# Antibody variants against a Roseateles HMA domain

The target is an HMA domain-containing protein from Roseateles: MNSYDFKLPDMSCGHCVASITAAMAELDAQAALDFKRDTRELQVKTELPREAVAAALSEAGYPPAP

The starting antibody Fv, numbered sequentially along each chain, is: VH: EVTLKESGPALVKPTQTLTLTCTFSGFDFSTTAGTIGWIRQPPGKALEWLANIVPRDGKHYNPSLKNRLTISKDTSKNQVVLTMTNMDPVDTATYYCARVDSSNRTVWGQGTMVTVSS VL: DIQMTQSPSSLSASVGDRVTITCLASEDIDDDLAWYQQKPGKAPKLLIYAADNLESGVPSRFSGSGSGTDYTLTISSLQPEDFATYYCQQLNTFLFTFGGGTKVEIK

Computed backbone of the complex, before any changes:
Amino acid sequence: MNSYDFKLPDMSCGHCVASITAAMAELDAQAALDFKRDTRELQVKTELPREAVAAALSEAGYPPAP
Amino acid sequence: EVTLKESGPALVKPTQTLTLTCTFSGFDFSTTAGTIGWIRQPPGKALEWLANIVPRDGKHYNPSLKNRLTISKDTSKNQVVLTMTNMDPVDTATYYCARVDSSNRTVWGQGTMVTVSS
Amino acid sequence: DIQMTQSPSSLSASVGDRVTITCLASEDIDDDLAWYQQKPGKAPKLLIYAADNLESGVPSRFSGSGSGTDYTLTISSLQPEDFATYYCQQLNTFLFTFGGGTKVEIK
């Protein structure tokens, strides 16, 4: 179980959170997500590598900041 | 500049299927956060949200109309298409295409009037 | 699905009046609310996004306030061009529901 922190500059709306939730469920239905909308941060707990999570976020329209 | 324009028939007979096309420009829908959706307004009545679609082909429908609506996209043509089955005179309305961005700002098309009549 | 209850449904006011329009969401929408002005035969025009952000080109007499479930559009001094129908919309969920509208008429 890995834990990754992402900064998502475009995550500024409730429907943004819903879109990311759907993308993460499609990638890994067992992933745990913790959204911090005020700071535009997301914590992901998953067995998958960080690069796979970052790619899925980018494909959903929410590329992580470096 | 984001622009959207609706196209389709002005007149539809009861029971027919309505097909509306939204042609958009000014952003890359396949890689940009946000949605494209459809809203309608019967003459003299309130705005009613119908459906939207996101870049990853996620689709959301007004529950009262869910069985009648289909939304799809063709990113190569910069188009989003709405179909609505079994049209009835009560469906006479102006139909709008709109884009909602990740900051909750909306850009509207000019709208297209659709009349459902024998 | 989130219901938006907009009040009043109509009002009559004079030029120079302060006007307030209220939207009540059935659940917390976390400031994901927009206000629109619509004149007959025209598409709605965005006034306020994200509850309290004034859209570029919109006069400063328009303002938005509120949080949680309770939101308000205020016109501080009504002008002749402000007679229109106003709508709120929630954007917290993908079911982007609208309020029922408020028609503002000349008294």
């Amino acid at each position: 179980m890995n834990s990754y922190d992402f900064k998502l500059p475009d995550m500024s709306c409730g429907h943004c959170v819903a879109s990311i939730t759907a993308a993460m469920a499609e990638l890994d239905a067992q992933a745990a997500l913790d959204f911090k909308r005020d700071t535009r941060e997301l914590q992901v707990k998953t067995e998958l590598p960080r690069e796979a999570v970052a790619a899925a976020l980018s494909e959903a329209g929410y590329p992580p900041a470096p | 500049e984001v622009t959207l324009k609706e196209s389709g028939p002005a007149l539809v007979k009861p029971t027919q299927t309505l097909t509306l096309t939204c042609t958009f420009s000014g952003f890359d829908f396949s890689t940009t956060a946000g949605t494209i959706g459809w809203i309608r307004q019967p003459p003299g009545k309130a705005l009613e949200w119908l459906a939207n679609i996101v870049p990853r082909d996620g689709k959301h429908y007004n529950p009262s109309l869910k069985n009648r609506l289909t939304i799809s996209k063709d990113t190569s043509k910069n188009q989003v298409v709405l179909t609505m089955t079994n049209m009835d005179p009560v469906d006479t309305a102006t139909y709008y295409c709109a884009r909602v961005d990740s900051s909750n700002r909306t850009v509207w098309g000019q709208g297209t009037m659709v009349t459902v009549s024998s | 699905d989130i219901q938006m209850t907009q009040s009043p449904s109509s009002l009559s006011a004079s030029v120079g009046d302060r006007v307030t329009i209220t939207c009540l969401a059935s659940e917390d929408i976390d400031d994901d609310l927009a206000w629109y002005q619509q004149k007959p035969g025209k598409a709605p025009k965005l006034l306020i996004y994200a509850a309290d952000n004034l859209e570029s080109g919109v006069p400063s007499r328009f303002s938005g306030s509120g949080s949680g479930t309770d939101y308000t559009l205020t016109i501080s001094s009504l002008q002749p061009e402000d007679f229109a129908t106003y709508y709120c919309q929630q954007l917290n969920t993908f079911l982007f529901t609208f309020g029922g509208g408020t028609k503002v008429e000349i008294k």

All structures and outcomes here are computed by a structural model, so they are plausible predictions that no measurement has checked.

## CDR-H3 and CDR-L3 around target His15

The first variant combines VH aspartate 101 to asparagine with VL asparagine 92 to proline, and the modelled interface deteriorates sharply. VH Asp101 only grazes target His15, while VL Asn92 makes a backbone-to-backbone hydrogen bond with it. The variant has no reliable placement on the target. Proline may distort that backbone, but either swap could be responsible.

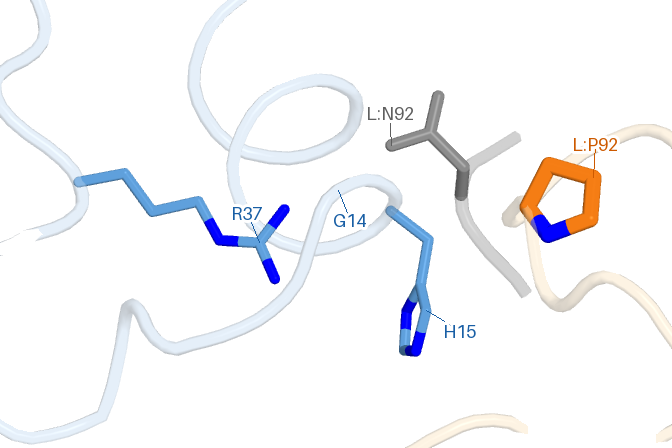
VL asparagine 92 to proline, overlaid on the earlier pose near target Gly14, His15 and Arg37, with the old side chain gray, the new one orange and target residues blue. Throughout, dashed lines are the polar contacts of just the one model drawn; the text follows the consensus of the predictions, so the two can differ.

Swapping VH asparagine 104 to tyrosine also makes the modelled interface much worse. The small amide of Asn104 hydrogen-bonds to target His15, and with tyrosine the complex is no longer confidently placed. The ring probably cannot reproduce that bond in the space available.

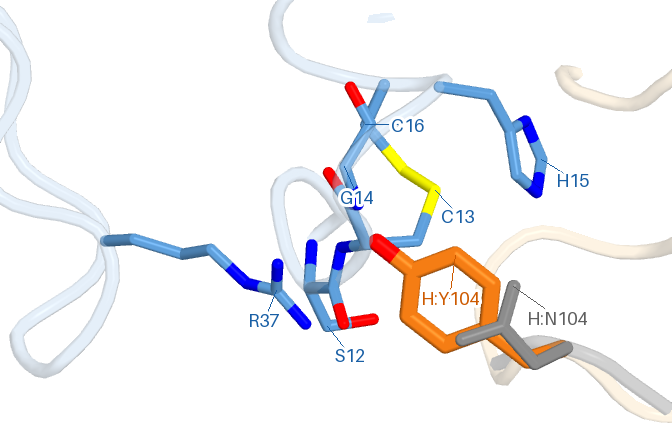
VH asparagine 104 to tyrosine, overlaid on the earlier pose beside target Ser12 through Cys16 and Arg37.

## CDR-H1 and the neighbouring CDR-L3

With VH alanine 33 to glycine and VL leucine 91 to aspartate, the modelled interface deteriorates. VH Ala33 rests against target Tyr62, and VL Leu91 brushes target Gly14 and His15. The variant's pose is uncertain. Losing a packing methyl group or putting a charge in place of a hydrophobic side chain could each be costly.

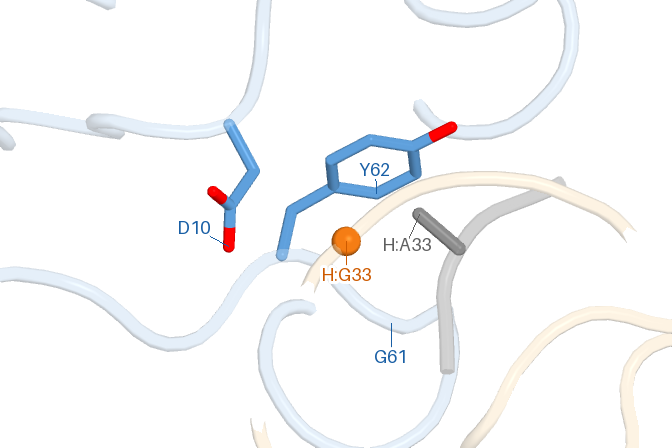
VH alanine 33 to glycine, with target Asp10, Gly61 and Tyr62.

Changing VH threonine 31 to alanine leaves the modelled interface essentially unchanged. Both residues merely skim target Gly61, which suggests that the hydroxyl does little here. The swap is not kept.

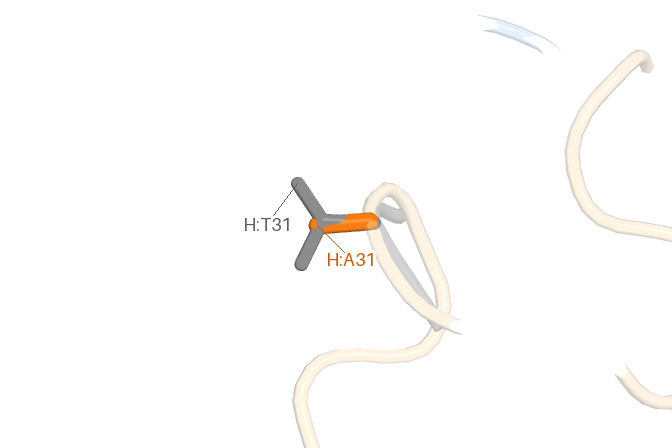
VH threonine 31 to alanine, with no target residue near enough to draw.

The modelled interface deteriorates with VL leucine 91 to serine alone. Leucine's light touch on target Gly14 and His15 hardly explains why serine leaves the pose uncertain. It may instead support the surrounding antibody loops, which would also fit the aspartate variant.

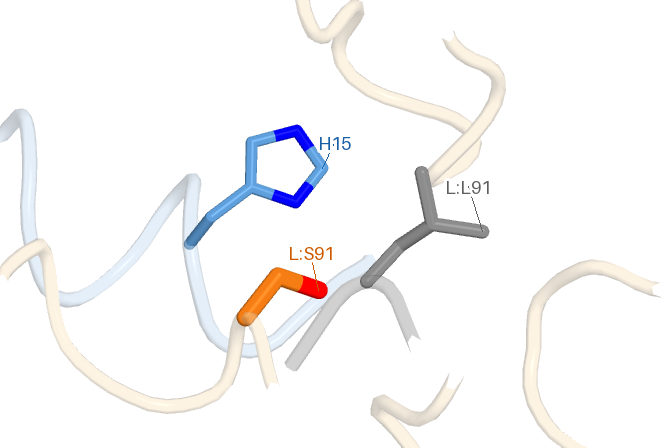
VL leucine 91 to serine, beside target His15.

## CDR-H2 and CDR-L3 against the target helices

Next comes VH arginine 56 to asparagine, in CDR-H2, and the modelled interface improves. Arginine lies against target Ala23, Glu59 and Ala60 and forms salt bridges with Glu26 and Glu59. Asparagine keeps only the Ala60 contact, but VH Pro55 now also meets Ala60, and VH Ala33 gains a backbone-to-backbone hydrogen bond with target Gly61. The shorter side chain seems to let both loops settle closer, which outweighs the lost salt bridges. This variant replaces the starting design as the incumbent.

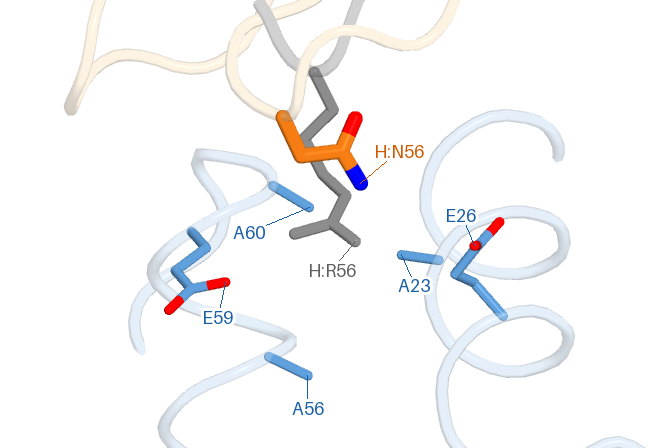
VH arginine 56 to asparagine, with target Ala23, Glu26, Glu59 and Ala60.

Pairing VH threonine 32 to serine with VL phenylalanine 94 to leucine improves the modelled interface greatly. VH residue 32 just grazes target Gly61 either way. In the incumbent, VL Phe94 contacts target Ala18 and Ser19, whereas leucine reaches His15 as well. A branched aliphatic chain may fit this helical surface better than a flat ring, although neither swap is tested alone. Both are carried forward.

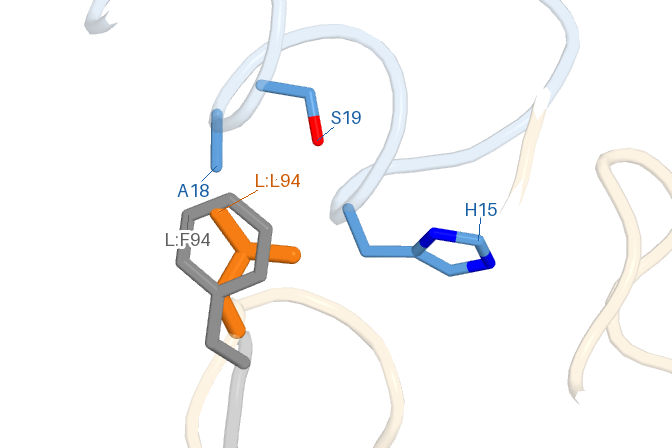
VL phenylalanine 94 to leucine, with target His15, Ala18 and Ser19.

## The VH loops from target Cys13 to Gly61

The following variant takes VH glycine 34 to alanine and VH asparagine 104 to leucine, and the modelled interface deteriorates badly. Leucine leans on target Cys13 but cannot replace the hydrogen bond to His15, and residue 34 loses its faint contact with target His15 and Tyr62. VH Ala33 picks up target Asp10 but gives up its Gly61 bond, VH Pro55 leaves Ala60, and VH Asp101 loses a backbone hydrogen bond to His15. Such scattered losses suggest a shift in how VH sits.

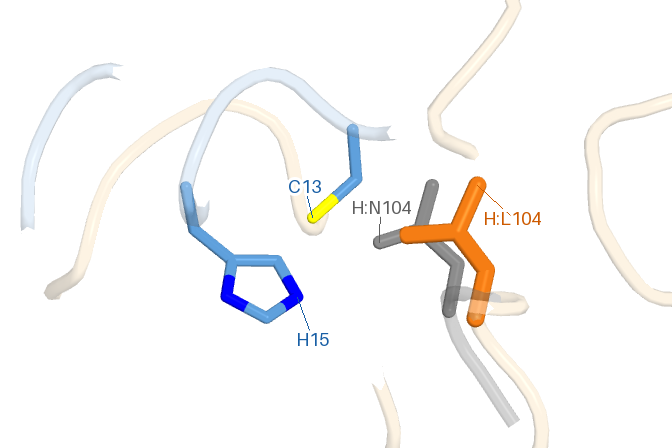
VH asparagine 104 to leucine, with target Cys13 and His15.

A large deterioration of the modelled interface also follows VH proline 55 to isoleucine with VH asparagine 104 to glycine. Isoleucine covers target Gly61 as well as Ala60, but glycine scarcely reaches Cys13 and His15, and the hydrogen bond is gone. VH Ala33 now touches Gly61 without bonding to it, VH Asn56 loses a contact with target Glu59, and VL Leu94 comes off His15. The missing amide is a plausible cause, as is a loop loosened by losing proline.

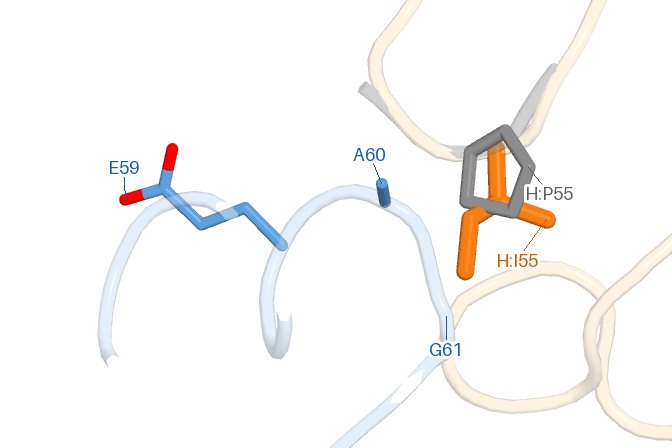
VH proline 55 to isoleucine, with target Glu59, Ala60 and Gly61.

## The target stretch from Asp10 to Ser19

With VH serine 102 to aspartate, the modelled interface deteriorates severely. In CDR-H3, the backbone of Ser102 hydrogen-bonds to target Ser12, while the variant finds no dependable pose. Target Asp10 is close by, so repulsion between carboxylates is a likely contributor.

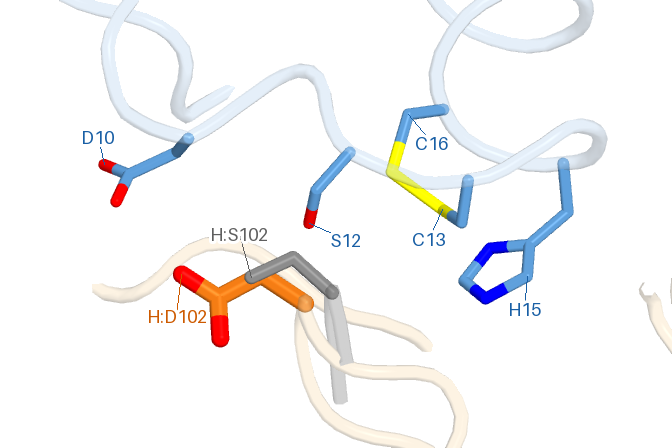
VH serine 102 to aspartate, overlaid on the earlier pose near target Asp10, Ser12 and Cys13.

Taking VL leucine 94 to glutamine leaves the modelled interface far worse. Leucine fits against target His15, Ala18 and Ser19, and with glutamine the antibody cannot be placed with confidence. The two side chains are similar in size, so this patch appears to prefer a nonpolar partner.

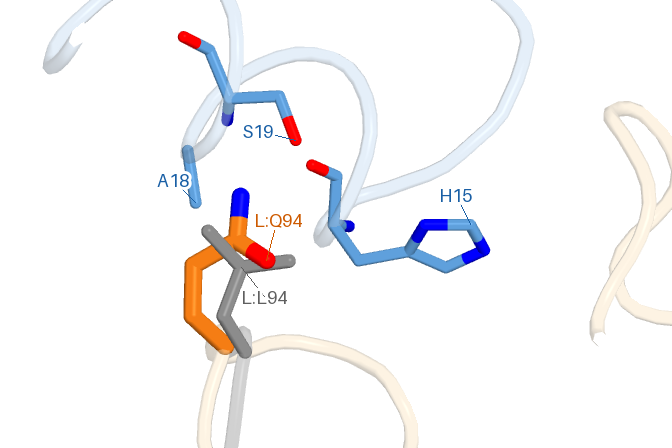
VL leucine 94 to glutamine, overlaid on the earlier pose beside target His15, Ala18 and Ser19.

Two adjacent swaps, VH serine 103 to tyrosine and VH asparagine 104 to tyrosine, make the modelled interface deteriorate steeply. Ser103 only brushes target Ser12, whereas Asn104 supplies the bond to His15. No convincing pose emerges. Tyrosine at 104 is already damaging alone, so this says little about position 103.

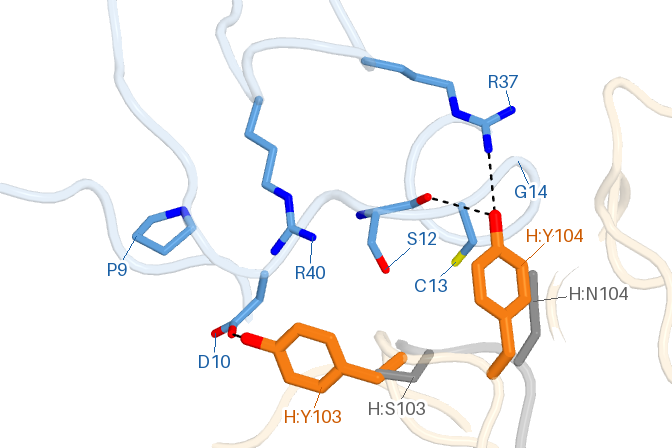
VH serine 103 to tyrosine and asparagine 104 to tyrosine, with target residues including Asp10, Ser12, Cys13 and Arg37.

## Both sides of the VH footprint

When VH glycine 34 to tyrosine accompanies VH asparagine 56 to tyrosine, the modelled interface deteriorates markedly. Tyr34 makes no consistent target contact. Tyr56 keeps target Ala60 but trades packing and a backbone bond at Glu59 for packing at Ala23 and a hydrogen bond to the Ser19 backbone. VL Asp32 gains contact with target Cys13, yet VH Ala33 loses its Gly61 bond, VH Pro55 leaves Ala60 and VH Val100 leaves His15. The added bulk may hold VH away from the surface.

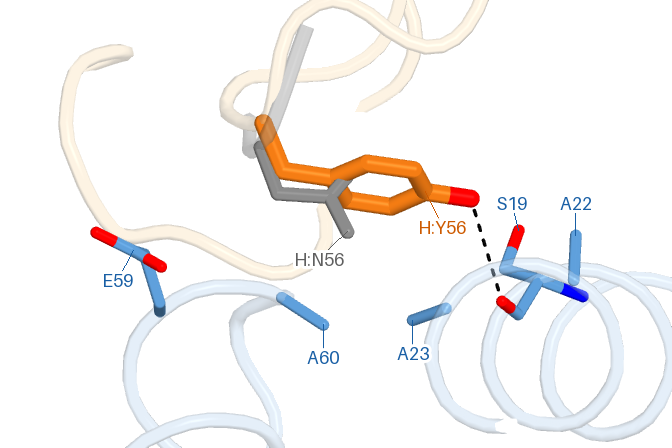
VH asparagine 56 to tyrosine, with target Ser19, Ala22, Ala23, Glu59 and Ala60.

VH serine 102 to glycine together with VL asparagine 92 to leucine gives a much poorer modelled interface. The two positions keep their backbone hydrogen bonds, to target Ser12 and His15 respectively, while VH Asn56 slips off target Glu59 and VL Leu94 off Ser19. These modest changes do not fully explain so large a drop.

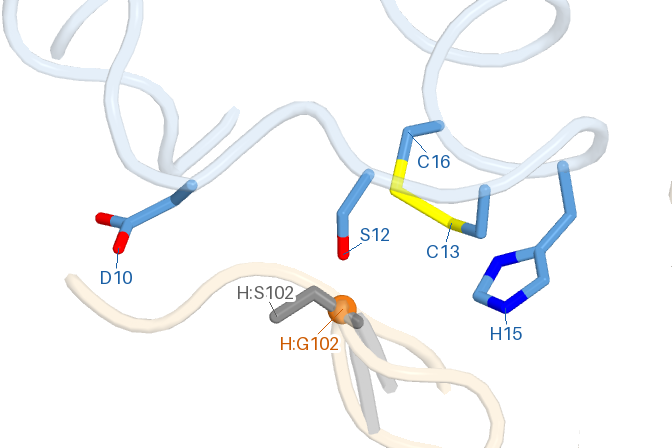
VH serine 102 to glycine, with target Asp10, Ser12, Cys13, His15 and Cys16.

The modelled interface improves with VH histidine 60 to tyrosine, in CDR-H2. Histidine has no persistent contact with the target, and tyrosine just reaches target Ala22. The longer side chain may cover the edge of the helix, though so light a contact is a thin explanation. This variant becomes the incumbent.

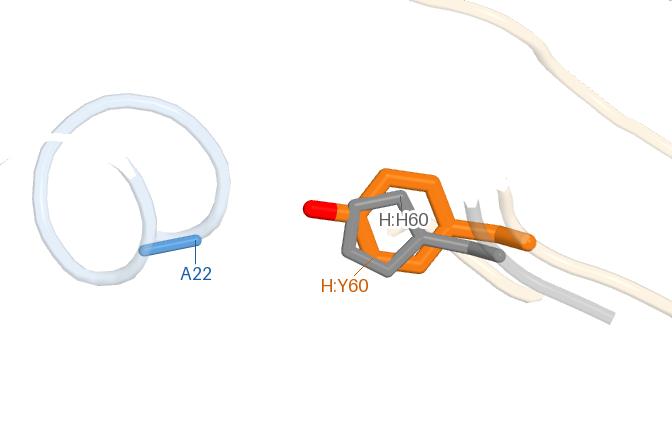
VH histidine 60 to tyrosine, beside target Ala22.

On swapping VH serine 102 to arginine, the modelled interface deteriorates. In the incumbent, serine sits against target Asp10 and hydrogen-bonds to its backbone. Arginine keeps the packing and the backbone bond to target Ser12, but exchanges the Asp10 hydrogen bond for a salt bridge. Taken with the aspartate and glycine variants, this suggests that a small hydroxyl suits the site better than even a complementary charge. Serine stays.

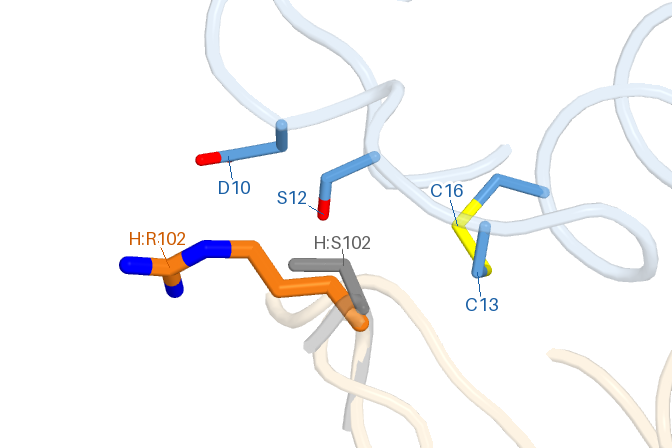
VH serine 102 to arginine, with target Asp10, Ser12, Cys13 and Cys16.

## The whole interface

The best design carries VH threonine 32 to serine, arginine 56 to asparagine and histidine 60 to tyrosine, plus VL phenylalanine 94 to leucine. Its modelled interface is confidently placed and far better than that of the start.

Its sequence is: VH: EVTLKESGPALVKPTQTLTLTCTFSGFDFSTSAGTIGWIRQPPGKALEWLANIVPNDGKYYNPSLKNRLTISKDTSKNQVVLTMTNMDPVDTATYYCARVDSSNRTVWGQGTMVTVSS VL: DIQMTQSPSSLSASVGDRVTITCLASEDIDDDLAWYQQKPGKAPKLLIYAADNLESGVPSRFSGSGSGTDYTLTISSLQPEDFATYYCQQLNTLLFTFGGGTKVEIK

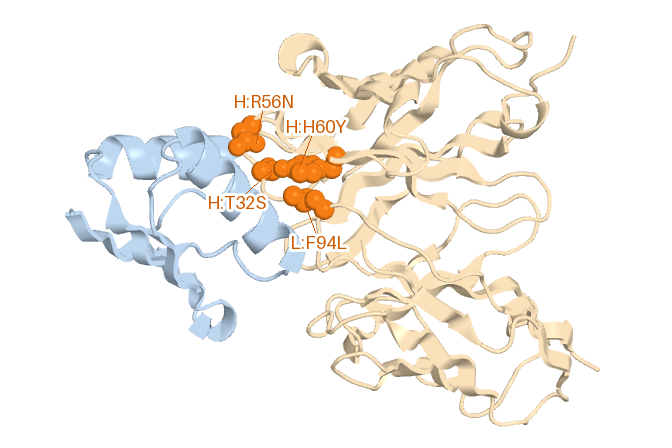
The final complex, with the target pale blue, the antibody pale orange and side chains that differ from the start as orange spheres.

The predictions favor a binder that surrounds target His15. VH Asn104 hydrogen-bonds to it, as do the backbones of VH Asp101, VL Leu91 and VL Asn92, while VH Val100, VL Leu94 and VL Phe96 provide nonpolar packing. The preferred side chains are a small amide at VH 104, leucine at VL 91 and 94, and serine at VH 102 facing target Asp10 and Ser12. VL Asp30 and Asp32 form salt bridges with target Arg37, though no variant tests them.

Along target Glu59 to Tyr62, the predictions favor compact residues, with VH Ala33, Pro55 and Asn56 lying close enough for the backbone bond between Ala33 and Gly61. Tyrosine is favored at the rim, at VH 60. They disfavor tyrosine at VH 104, either charge at VH 102, polar replacements at VL 91 and 94, and arginine at VH 56. Enlarging VH Gly34 or replacing VL Asn92 also looks risky, on the evidence of paired swaps only. At both VH 56 and VH 102, a short, neutral polar side chain is predicted to serve better than an arginine that makes a salt bridge.